The target is a nuclear transport factor 2 family protein from Streptomyces.

Target sequence: MTTFTEQDHGDLARLVGRFFRSLDERHFDEDWARAFFTDDIRGRSPVGDSRGRPAMLRQTAEAVGRFDRTQHMATDVLSAPAPDGRTATVTWNALMTHVHRDTTLKTRGPDADPVFTVGGHWRATVRRTPDGWRFQETSVDAVWTRGEPPLLGPAADGRREPPDGRPDPARR

Starting binder, a 68-residue minibinder: GVSENFLRVLKKFARSYAKDYLRAAGDASPKVKRAIVAKLVEDLKRIRGSRISPEELYELVKEVVESL

This is the structural model for those sequences.
Amino acid sequence: MTTFTEQDHGDLARLVGRFFRSLDERHFDEDWARAFFTDDIRGRSPVGDSRGRPAMLRQTAEAVGRFDRTQHMATDVLSAPAPDGRTATVTWNALMTHVHRDTTLKTRGPDADPVFTVGGHWRATVRRTPDGWRFQETSVDAVWTRGEPPLLGPAADGRREPPDGRPDPARR
Amino acid sequence: GVSENFLRVLKKFARSYAKDYLRAAGDASPKVKRAIVAKLVEDLKRIRGSRISPEELYELVKEVVESL
């Protein structure tokens, strides 16, 4: 019903920017998931597929948390309305840089590259909600990589956090 | 089919992990490499999704490990 305007393009570019900034700020909780995703969010990435806000939250926190620091940069944000007037498509180029944890570097030895970089292409479906635009579907294609991916399996300390709580927002 | 770029990136990941596993094993004998192939195939199942068949994944991983 609502006409798609120049303001919608700007709002969607800001949604992408806020989303990428939030990945580096690492305050992954239910409020974060509601701020960015519809309840039926579907995500597809090189590290797996997720459906629903709880799964998306856990997969994102785990993926980002494998690194000491990250920097997600988005450019070339393009958006176009769908005929239903309620959804749109958004695409962007991404440069996603990651600094490995000391434990990863110790495992790999003194010649290990501390940086892992992914040049990617994101595609999303977004939906209008009373509180603004939200991601309904996301997918990421890794176009190229430099450096080594994170180690597989549990954290280097050999323990996993219990599933009872949210990520610690004070961690950097 | 599966995009050439997806396969290129998957092969790079497989190579990186194979090097990690060989380093941990400290032994590059054919017997150890076969064990690493089996382990790495299991570890990469999540990444492949429906984009590559189990047989294609196995052949990709085997090629990578044998090249090291």

Every structure and every verdict on binding here is computed; none of it was measured in a laboratory.

## K12Y with F13N

If you can, please tell me: with K12Y and F13N made together, does the binder become less sticky toward the target?

Prediction: Yes, far less sticky. Both residues sit on the binder's first helix. K12 hydrogen-bonds to the target's T145, at both its backbone and its side chain, while F13 lies against F116, T145 and P149. In the mutant, Y12 has no lasting target contact and N13 keeps only P149. A small polar side chain probably replaces F13's greasy contacts poorly, but the two edits can't be separated here. The starting design remains the current lead.

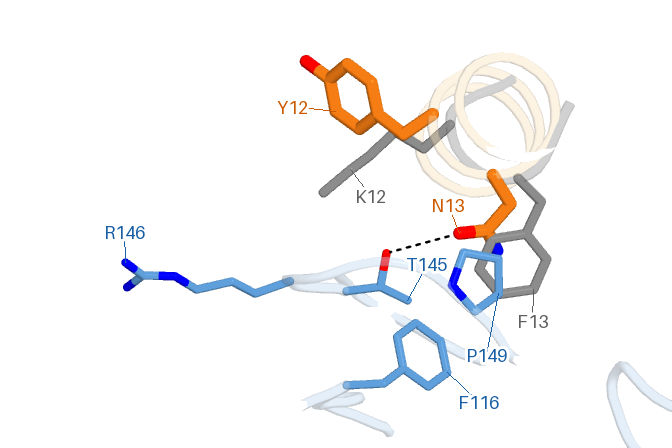
The K12Y and F13N edits, with the old side chains in gray, the new ones in orange and target residues F116, T145, R146 and P149 in blue. The close-ups each come from a single predicted structure, whose polar contacts are dashed; only those that persist from model to model count as bonds in the text.

## V9I

Can I order V9I without worrying about losing binding?

Prediction: Yes, binding should improve. V9, also on helix 1, touches the target's A142. I9 keeps that contact and reaches V143 as well, and the likely benefit is simply a larger nonpolar side chain on a nonpolar patch. The binder also shifts a little: its R23 now rests on the target's R108, while its Y17 gives up a hydrogen bond to the backbone of P150. V9I is carried forward into the current lead.

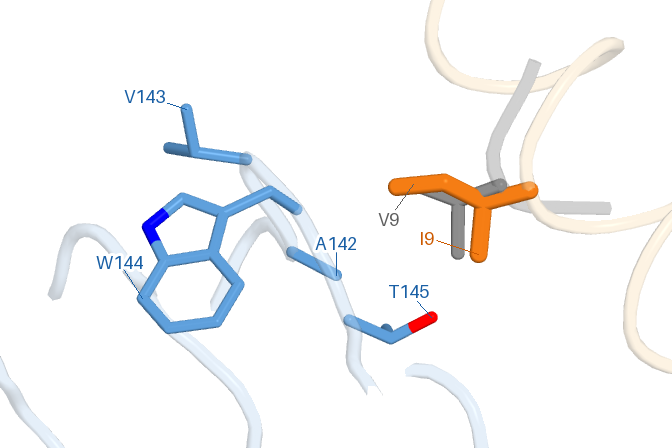
The V9I edit beside target residues A142, V143, W144 and T145.

## D43M with R46A

After D43M and R46A, does the binder bind the target more or less avidly?

Prediction: Less avidly, it seems. Both positions are on the binder's second helix. D43 only grazes the target's L152, and M43 makes fuller contact with it. R46 has no lasting target contact, and neither does A46. Y17 even regains its hydrogen bond to the backbone of P150. On contacts alone this mutant ought to hold its own, so they don't explain the loss, and the pair leaves open which edit is responsible. Neither is kept.

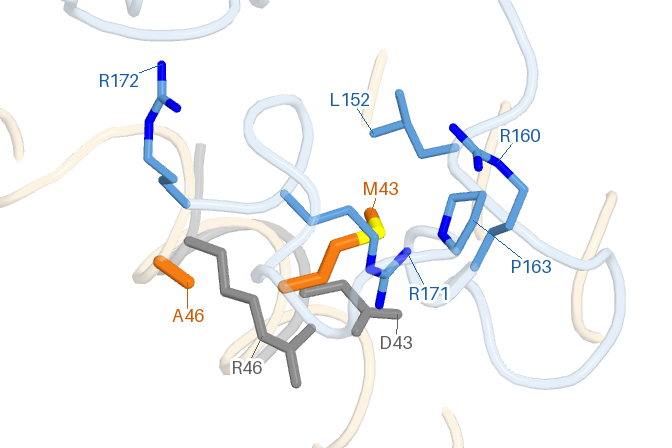
The D43M and R46A edits, with target residues L152, R160, P163, R171 and R172.

## Y17W

How does the Y17W variant stack up against the current lead on binding?

Prediction: Ahead of it. Y17 lies on helix 1 against the target's P149 and L152. W17 keeps both neighbors and adds a hydrogen bond to the backbone of P150. Tryptophan's broader aromatic surface probably suits this proline- and leucine-rich stretch. The pose moves too, bringing the binder's F6 against the target's P46, so some of the gain may come from there. Y17W joins V9I in the current lead.

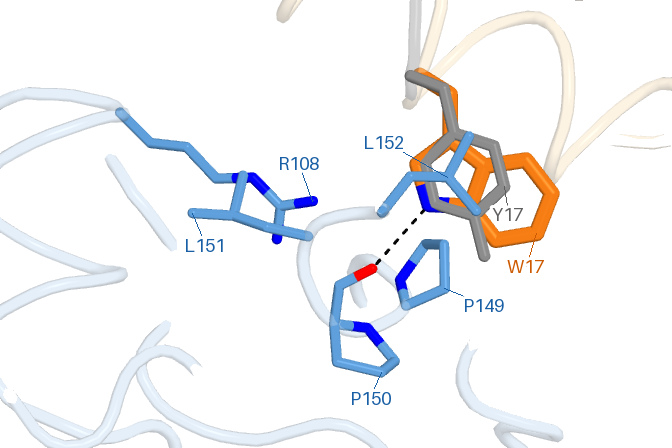
The Y17W edit, with target residues R108, P149, P150, L151 and L152.

## D20Q with R51Y

Is the variant carrying D20Q and R51Y worse at binding than the current lead?

Prediction: Yes, much worse. D20, on helix 1, forms a salt bridge with the target's R108 and touches L151. Q20 still touches L151 and gains a hydrogen bond to the backbone of L152, but it has no charge to offer R108. R51, in a binder loop, grazes the target's R44; Y51 grazes R44, S45 and P46. Losing the salt bridge is a plausible cause, though R51Y could share the blame. Both edits are dropped.

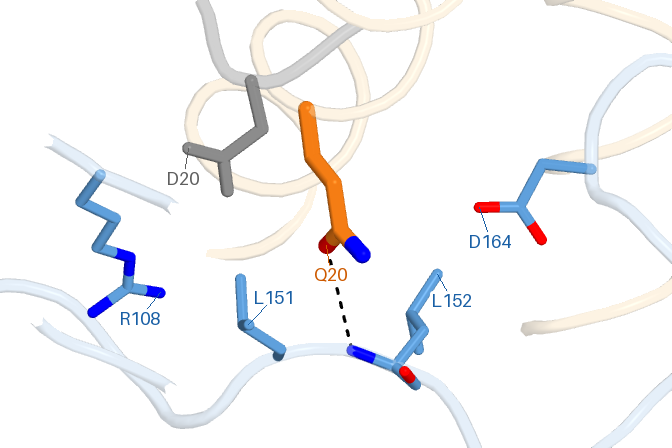
The D20Q edit, with target residues R108, L151, L152 and D164.

## D43E

Give a verdict on D43E: tighter, looser, or same binding?

Prediction: Same. D43, on helix 2, sits against the target's L152, and E43 does likewise. The edit keeps the negative charge and lengthens the side chain slightly, which probably changes little beside a leucine. Elsewhere, the binder's R51 picks up a salt bridge with the target's D141, while F6 loses its contact with P46. With no predicted advantage, D43 stays in the current lead.

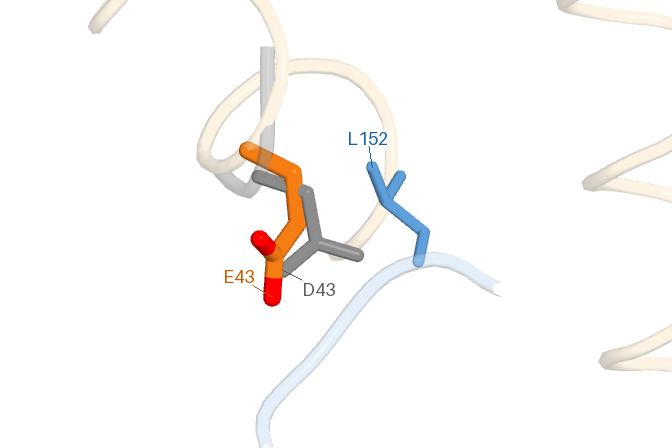
The D43E edit beside target residue L152.

## V2A

If you can, please tell me: with the V2A variant, does the binder become less sticky toward the target?

Prediction: No, about equally sticky. V2 belongs to the loose stretch at the start of the binder and has no lasting contact with the target. A2 has none either. Trimming a side chain that isn't touching the target would be expected to matter little, even though the modelled pose shifts somewhat. The current lead keeps V2.

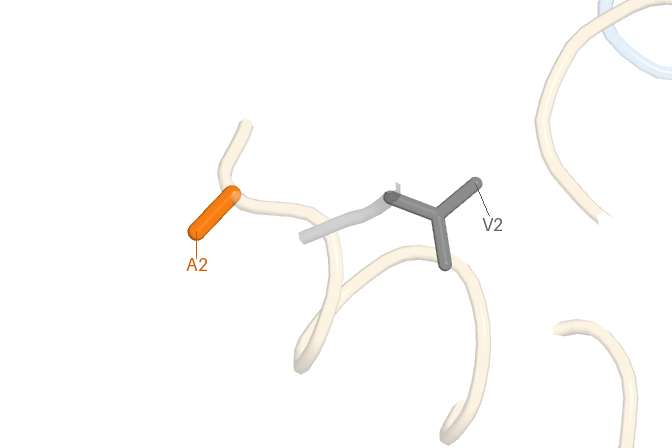
The V2A edit, with the old binder laid onto the new pose; no target residue is close enough to be drawn.

## D43M

Can I order D43M without worrying about losing binding?

Prediction: Yes, binding should hold steady. This is one half of the earlier pair, now tried alone and with W17 in place. Both D43 and M43 rest against the target's L152. Swapping an acid for a nonpolar side chain makes little difference, which suggests that charge isn't important here. It also hints that R46A mattered in the earlier pair, although the background has changed since then. D43 stays.

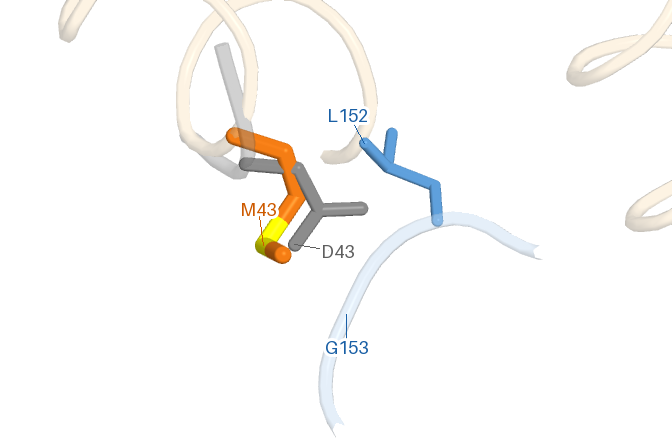
The D43M edit, with target residues L152 and G153.

## R8Y

After R8Y, does the binder bind the target more or less avidly?

Prediction: Apparently neither; binding looks unchanged. R8 is on helix 1 but has no lasting target contact, and Y8 doesn't find one. Two contacts do appear elsewhere: the binder's I9 reaches the target's W144, and R51 forms a salt bridge with D141. Neither brings a visible predicted gain. The current lead keeps R8.

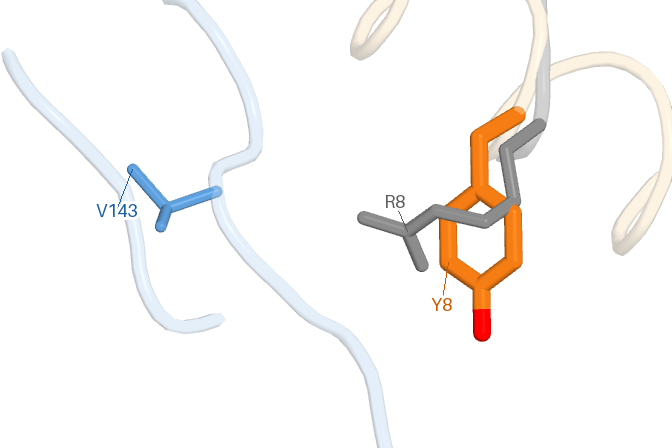
The R8Y edit beside target residue V143.

## R23L with R46N

How does the variant with R23L and R46N stack up against the current lead on binding?

Prediction: Roughly level. R23, on helix 1, lies against the target's R108, and L23 does the same without its positive charge. On helix 2, R46 has no lasting target contact, while N46 just grazes the target's V47. The binder's I47 loses its own contact with that valine as the pose shifts. The contacts show no clear winner, and a pair could hide opposing effects. Neither edit is carried forward.

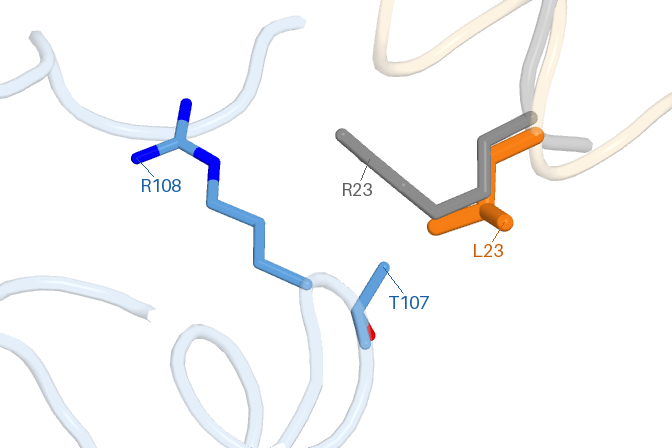
The R23L edit, with target residues T107 and R108.

## F13M

Is the F13M variant worse at binding than the current lead?

Prediction: No, they're comparable. F13, on helix 1, touches the target's F116, T145 and P149, whereas M13 keeps only P149. Methionine is still a sizeable nonpolar side chain, which may be why the loss of two neighbors costs so little. The binder's R51 also gains a salt bridge with D141, which could offset part of it. F13 remains in the current lead.

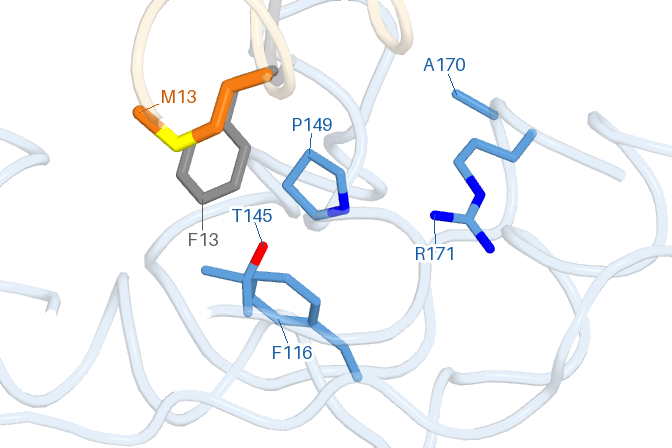
The F13M edit, with target residues F116, T145, P149, A170 and R171.

## K12H with W17S

Give a verdict on K12H and W17S together: tighter, looser, or same binding?

Prediction: Much looser. On helix 1, K12 hydrogen-bonds to T145 of the target; H12 bonds to the backbone of G147 instead and touches P149. W17 covers P149 and L152 and bonds to the backbone of P150, but S17 keeps only L152. Serine is too small to replace tryptophan's aromatic surface, a likely part of the loss. The binder's F13 also leaves T145 for L152. The edits' shares can't be divided, and both are discarded.

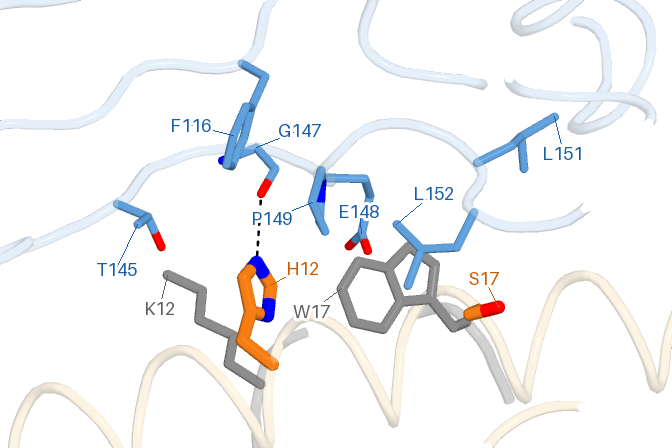
The K12H and W17S edits, with target residues F116, T145, G147, E148, P149, L151 and L152.

## R23K

If you can, please tell me: with the R23K variant, does the binder become less sticky toward the target?

Prediction: No, about equally sticky. R23 lies against the target's R108; K23 instead hydrogen-bonds to that residue's backbone. The positive charge is kept, and one modest contact replaces another, so a level result is plausible. The binder's R51 also forms a salt bridge with D141, without any evident predicted benefit. R23 stays in the current lead.

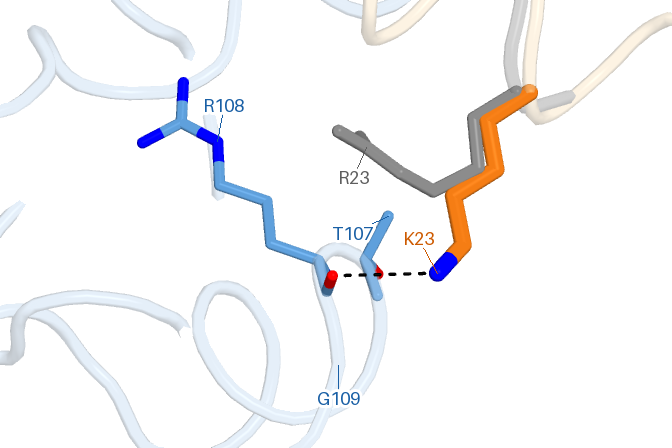
The R23K edit, with target residues T107, R108 and G109.

## S16T with R48Y

Can I order S16T and R48Y together without worrying about losing binding?

Prediction: Yes, binding should improve. S16, on helix 1, hydrogen-bonds to the target's E148 and touches P149. T16 keeps both and adds a little more contact with E148. On helix 2, R48 only grazes G48, while Y48 hydrogen-bonds to the backbone of P46. That new bond may help, but this mutant doesn't separate the two edits. The binder's L44 also gains L152 as F6 loses P46. Both edits enter the current lead, alongside V9I and Y17W.

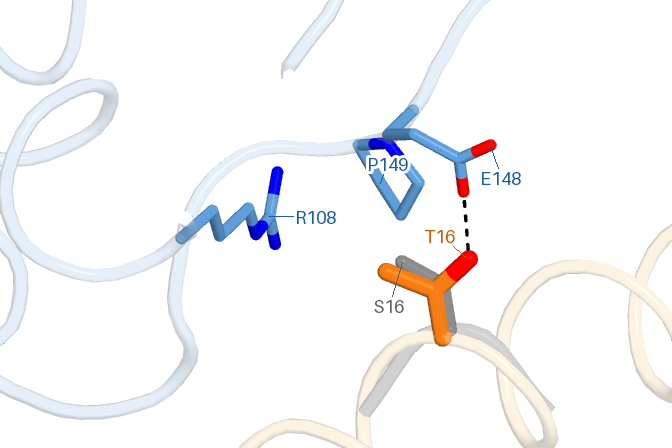
The S16T edit, with target residues R108, E148 and P149.

## Y21V with R51Q

After Y21V and R51Q, does the binder bind the target more or less avidly?

Prediction: Less avidly, it seems. Y21, on helix 1, grazes the target's L152, and V21 has no lasting contact. In the loop, R51 sits uncomfortably near R44, a like charge, yet also hydrogen-bonds to the backbone of S45. Q51 loses both neighbors and touches V47 instead. The lost hydrogen bond may outweigh the relief from repulsion, but the pair doesn't settle it. Y21 and R51 are retained.

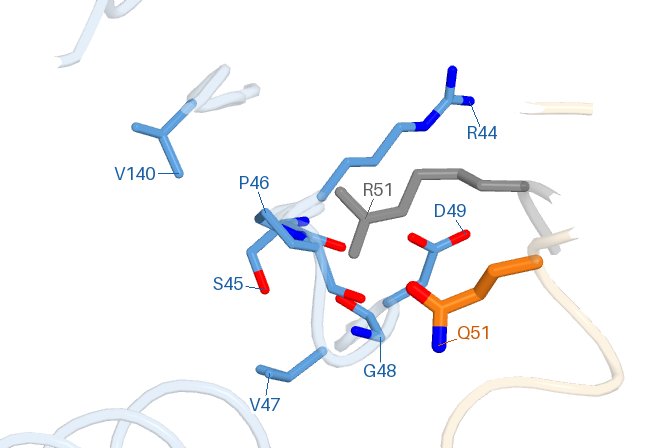
The R51Q edit, with target residues R44, S45, P46, V47, G48, D49 and V140.

## Y48N

How does the Y48N variant stack up against the current lead on binding?

Prediction: Behind it. Y48, on helix 2, hydrogen-bonds to the backbone of the target's P46. N48 has no lasting target contact; although polar, it is smaller and probably doesn't replace the tyrosine. As the pose shifts, the binder's L44 leaves L152 and D43 takes up a contact there. This supports Y48 as a useful part of the current lead, which keeps it.

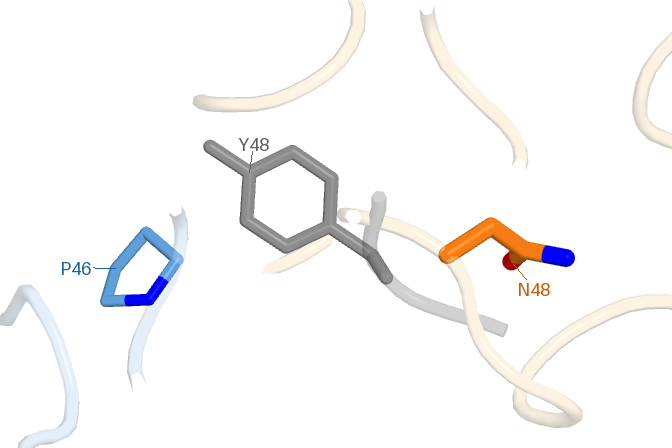
The Y48N edit beside target residue P46.

## F13R

Is the F13R variant worse at binding than the current lead?

Prediction: Yes, worse. F13 touches F116, T145 and P149 of the target, but R13 keeps only P149. M13 showed the same reduced set without a predicted loss, so the contact list alone isn't the explanation. The likely difference is charge: arginine brings a positive charge to a spot where a nonpolar side chain fits. The binder's I9 also loses T145. F13 stays.

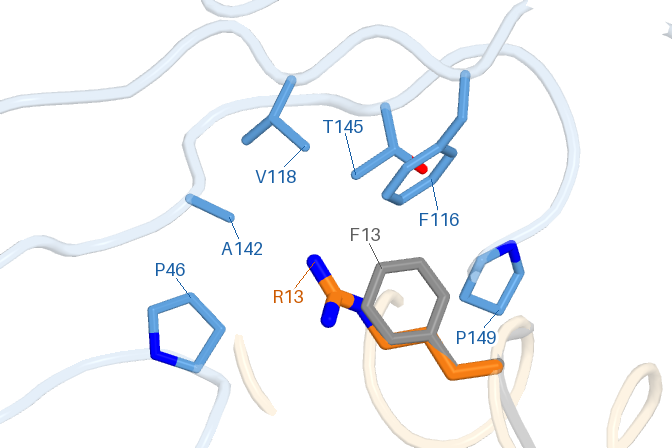
The F13R edit, with target residues P46, F116, V118, A142, T145 and P149.

## F13E

Give a verdict on F13E: tighter, looser, or same binding?

Prediction: Much looser. The same phenylalanine now gives way to a negatively charged side chain. The model doesn't settle on a trustworthy placement for this mutant, so there are no new contacts to compare with F13's hold on F116, T145 and P149. Putting a charge where a nonpolar side chain sat is the likeliest problem. The current lead is unchanged.

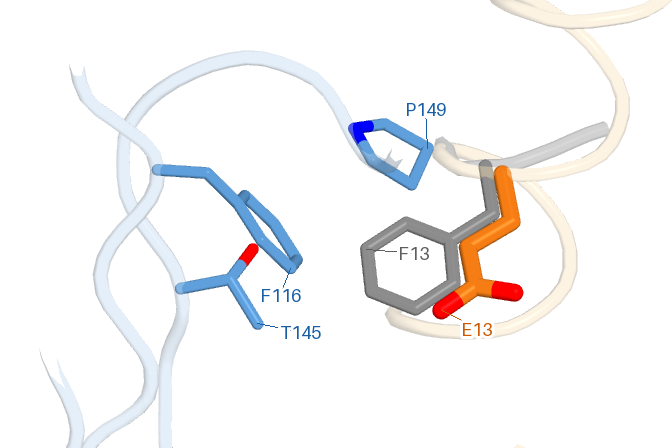
The F13E edit, with the variant laid onto the earlier design's pose and target residues F116, T145 and P149 drawn.

## D20R

If you can, please tell me: with the D20R variant, does the binder become less sticky toward the target?

Prediction: Yes, far less sticky. D20 pairs its negative charge with the target's R108 and touches L151. R20 puts a positive charge beside R108 instead. It does form a salt bridge with E148, but T16 loses its hydrogen bond to that same residue, and N5 loses one to the backbone of V143. Swapping attraction for repulsion at R108 is the probable cause. D20 stays.

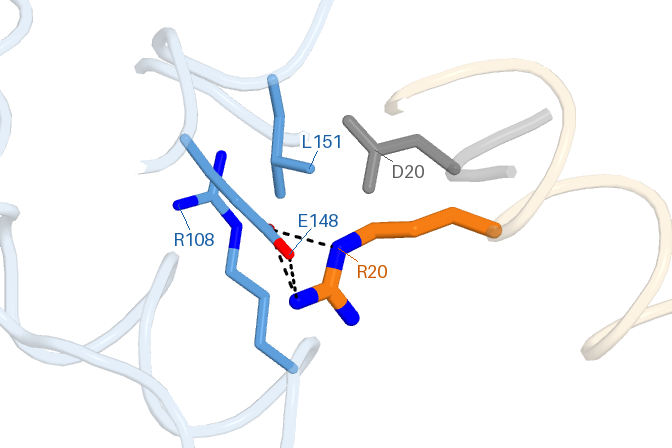
The D20R edit, with target residues R108, E148 and L151.

## The final design

The best design overall carries V9I, S16T, Y17W and R48Y, and is predicted to bind far better than the starting binder.

Final sequence: GVSENFLRILKKFARTWAKDYLRAAGDASPKVKRAIVAKLVEDLKRIYGSRISPEELYELVKEVVESL

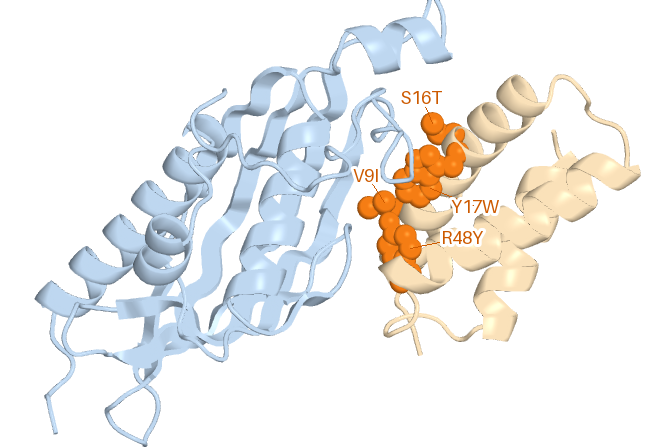
The whole final complex, with the target in pale blue, the binder in pale orange and the side chains that differ from the start as orange spheres.

## What this target wants from a binder

The predictions favor a first helix that presents a nonpolar face with well-placed polar contacts. Position 9 suits isoleucine, slightly larger than valine, against A142 and its neighbors. Position 13 wants a sizeable, uncharged, nonpolar side chain: phenylalanine and methionine come out level, while either charge is predicted to hurt. At position 17, tryptophan is favored over tyrosine beside P149 and L152; serine fared badly, though only alongside K12H.

Position 20 should keep its acid facing R108. Arginine there is predicted to be very costly, and glutamine fared no better in a pair. K12, with its hydrogen bonds to T145, looks worth keeping, but both of its replacements came with a second edit. On helix 2, tyrosine at 48 is favored over asparagine for reaching the backbone of P46. T16 arrived together with Y48, so its own value is unproven, as is that of R51, which was only ever changed in pairs.

Other positions look forgiving. V2 and R8 lack lasting target contacts, and the single edits tried there changed little. D43 tolerates glutamate or methionine, and R23 tolerates lysine, and apparently leucine too. These are places to adjust other properties, not to seek tighter predicted binding. Above all, avoid charge at position 13 and a positive charge facing R108, and don't count contacts alone: several mutants gained some without any predicted benefit.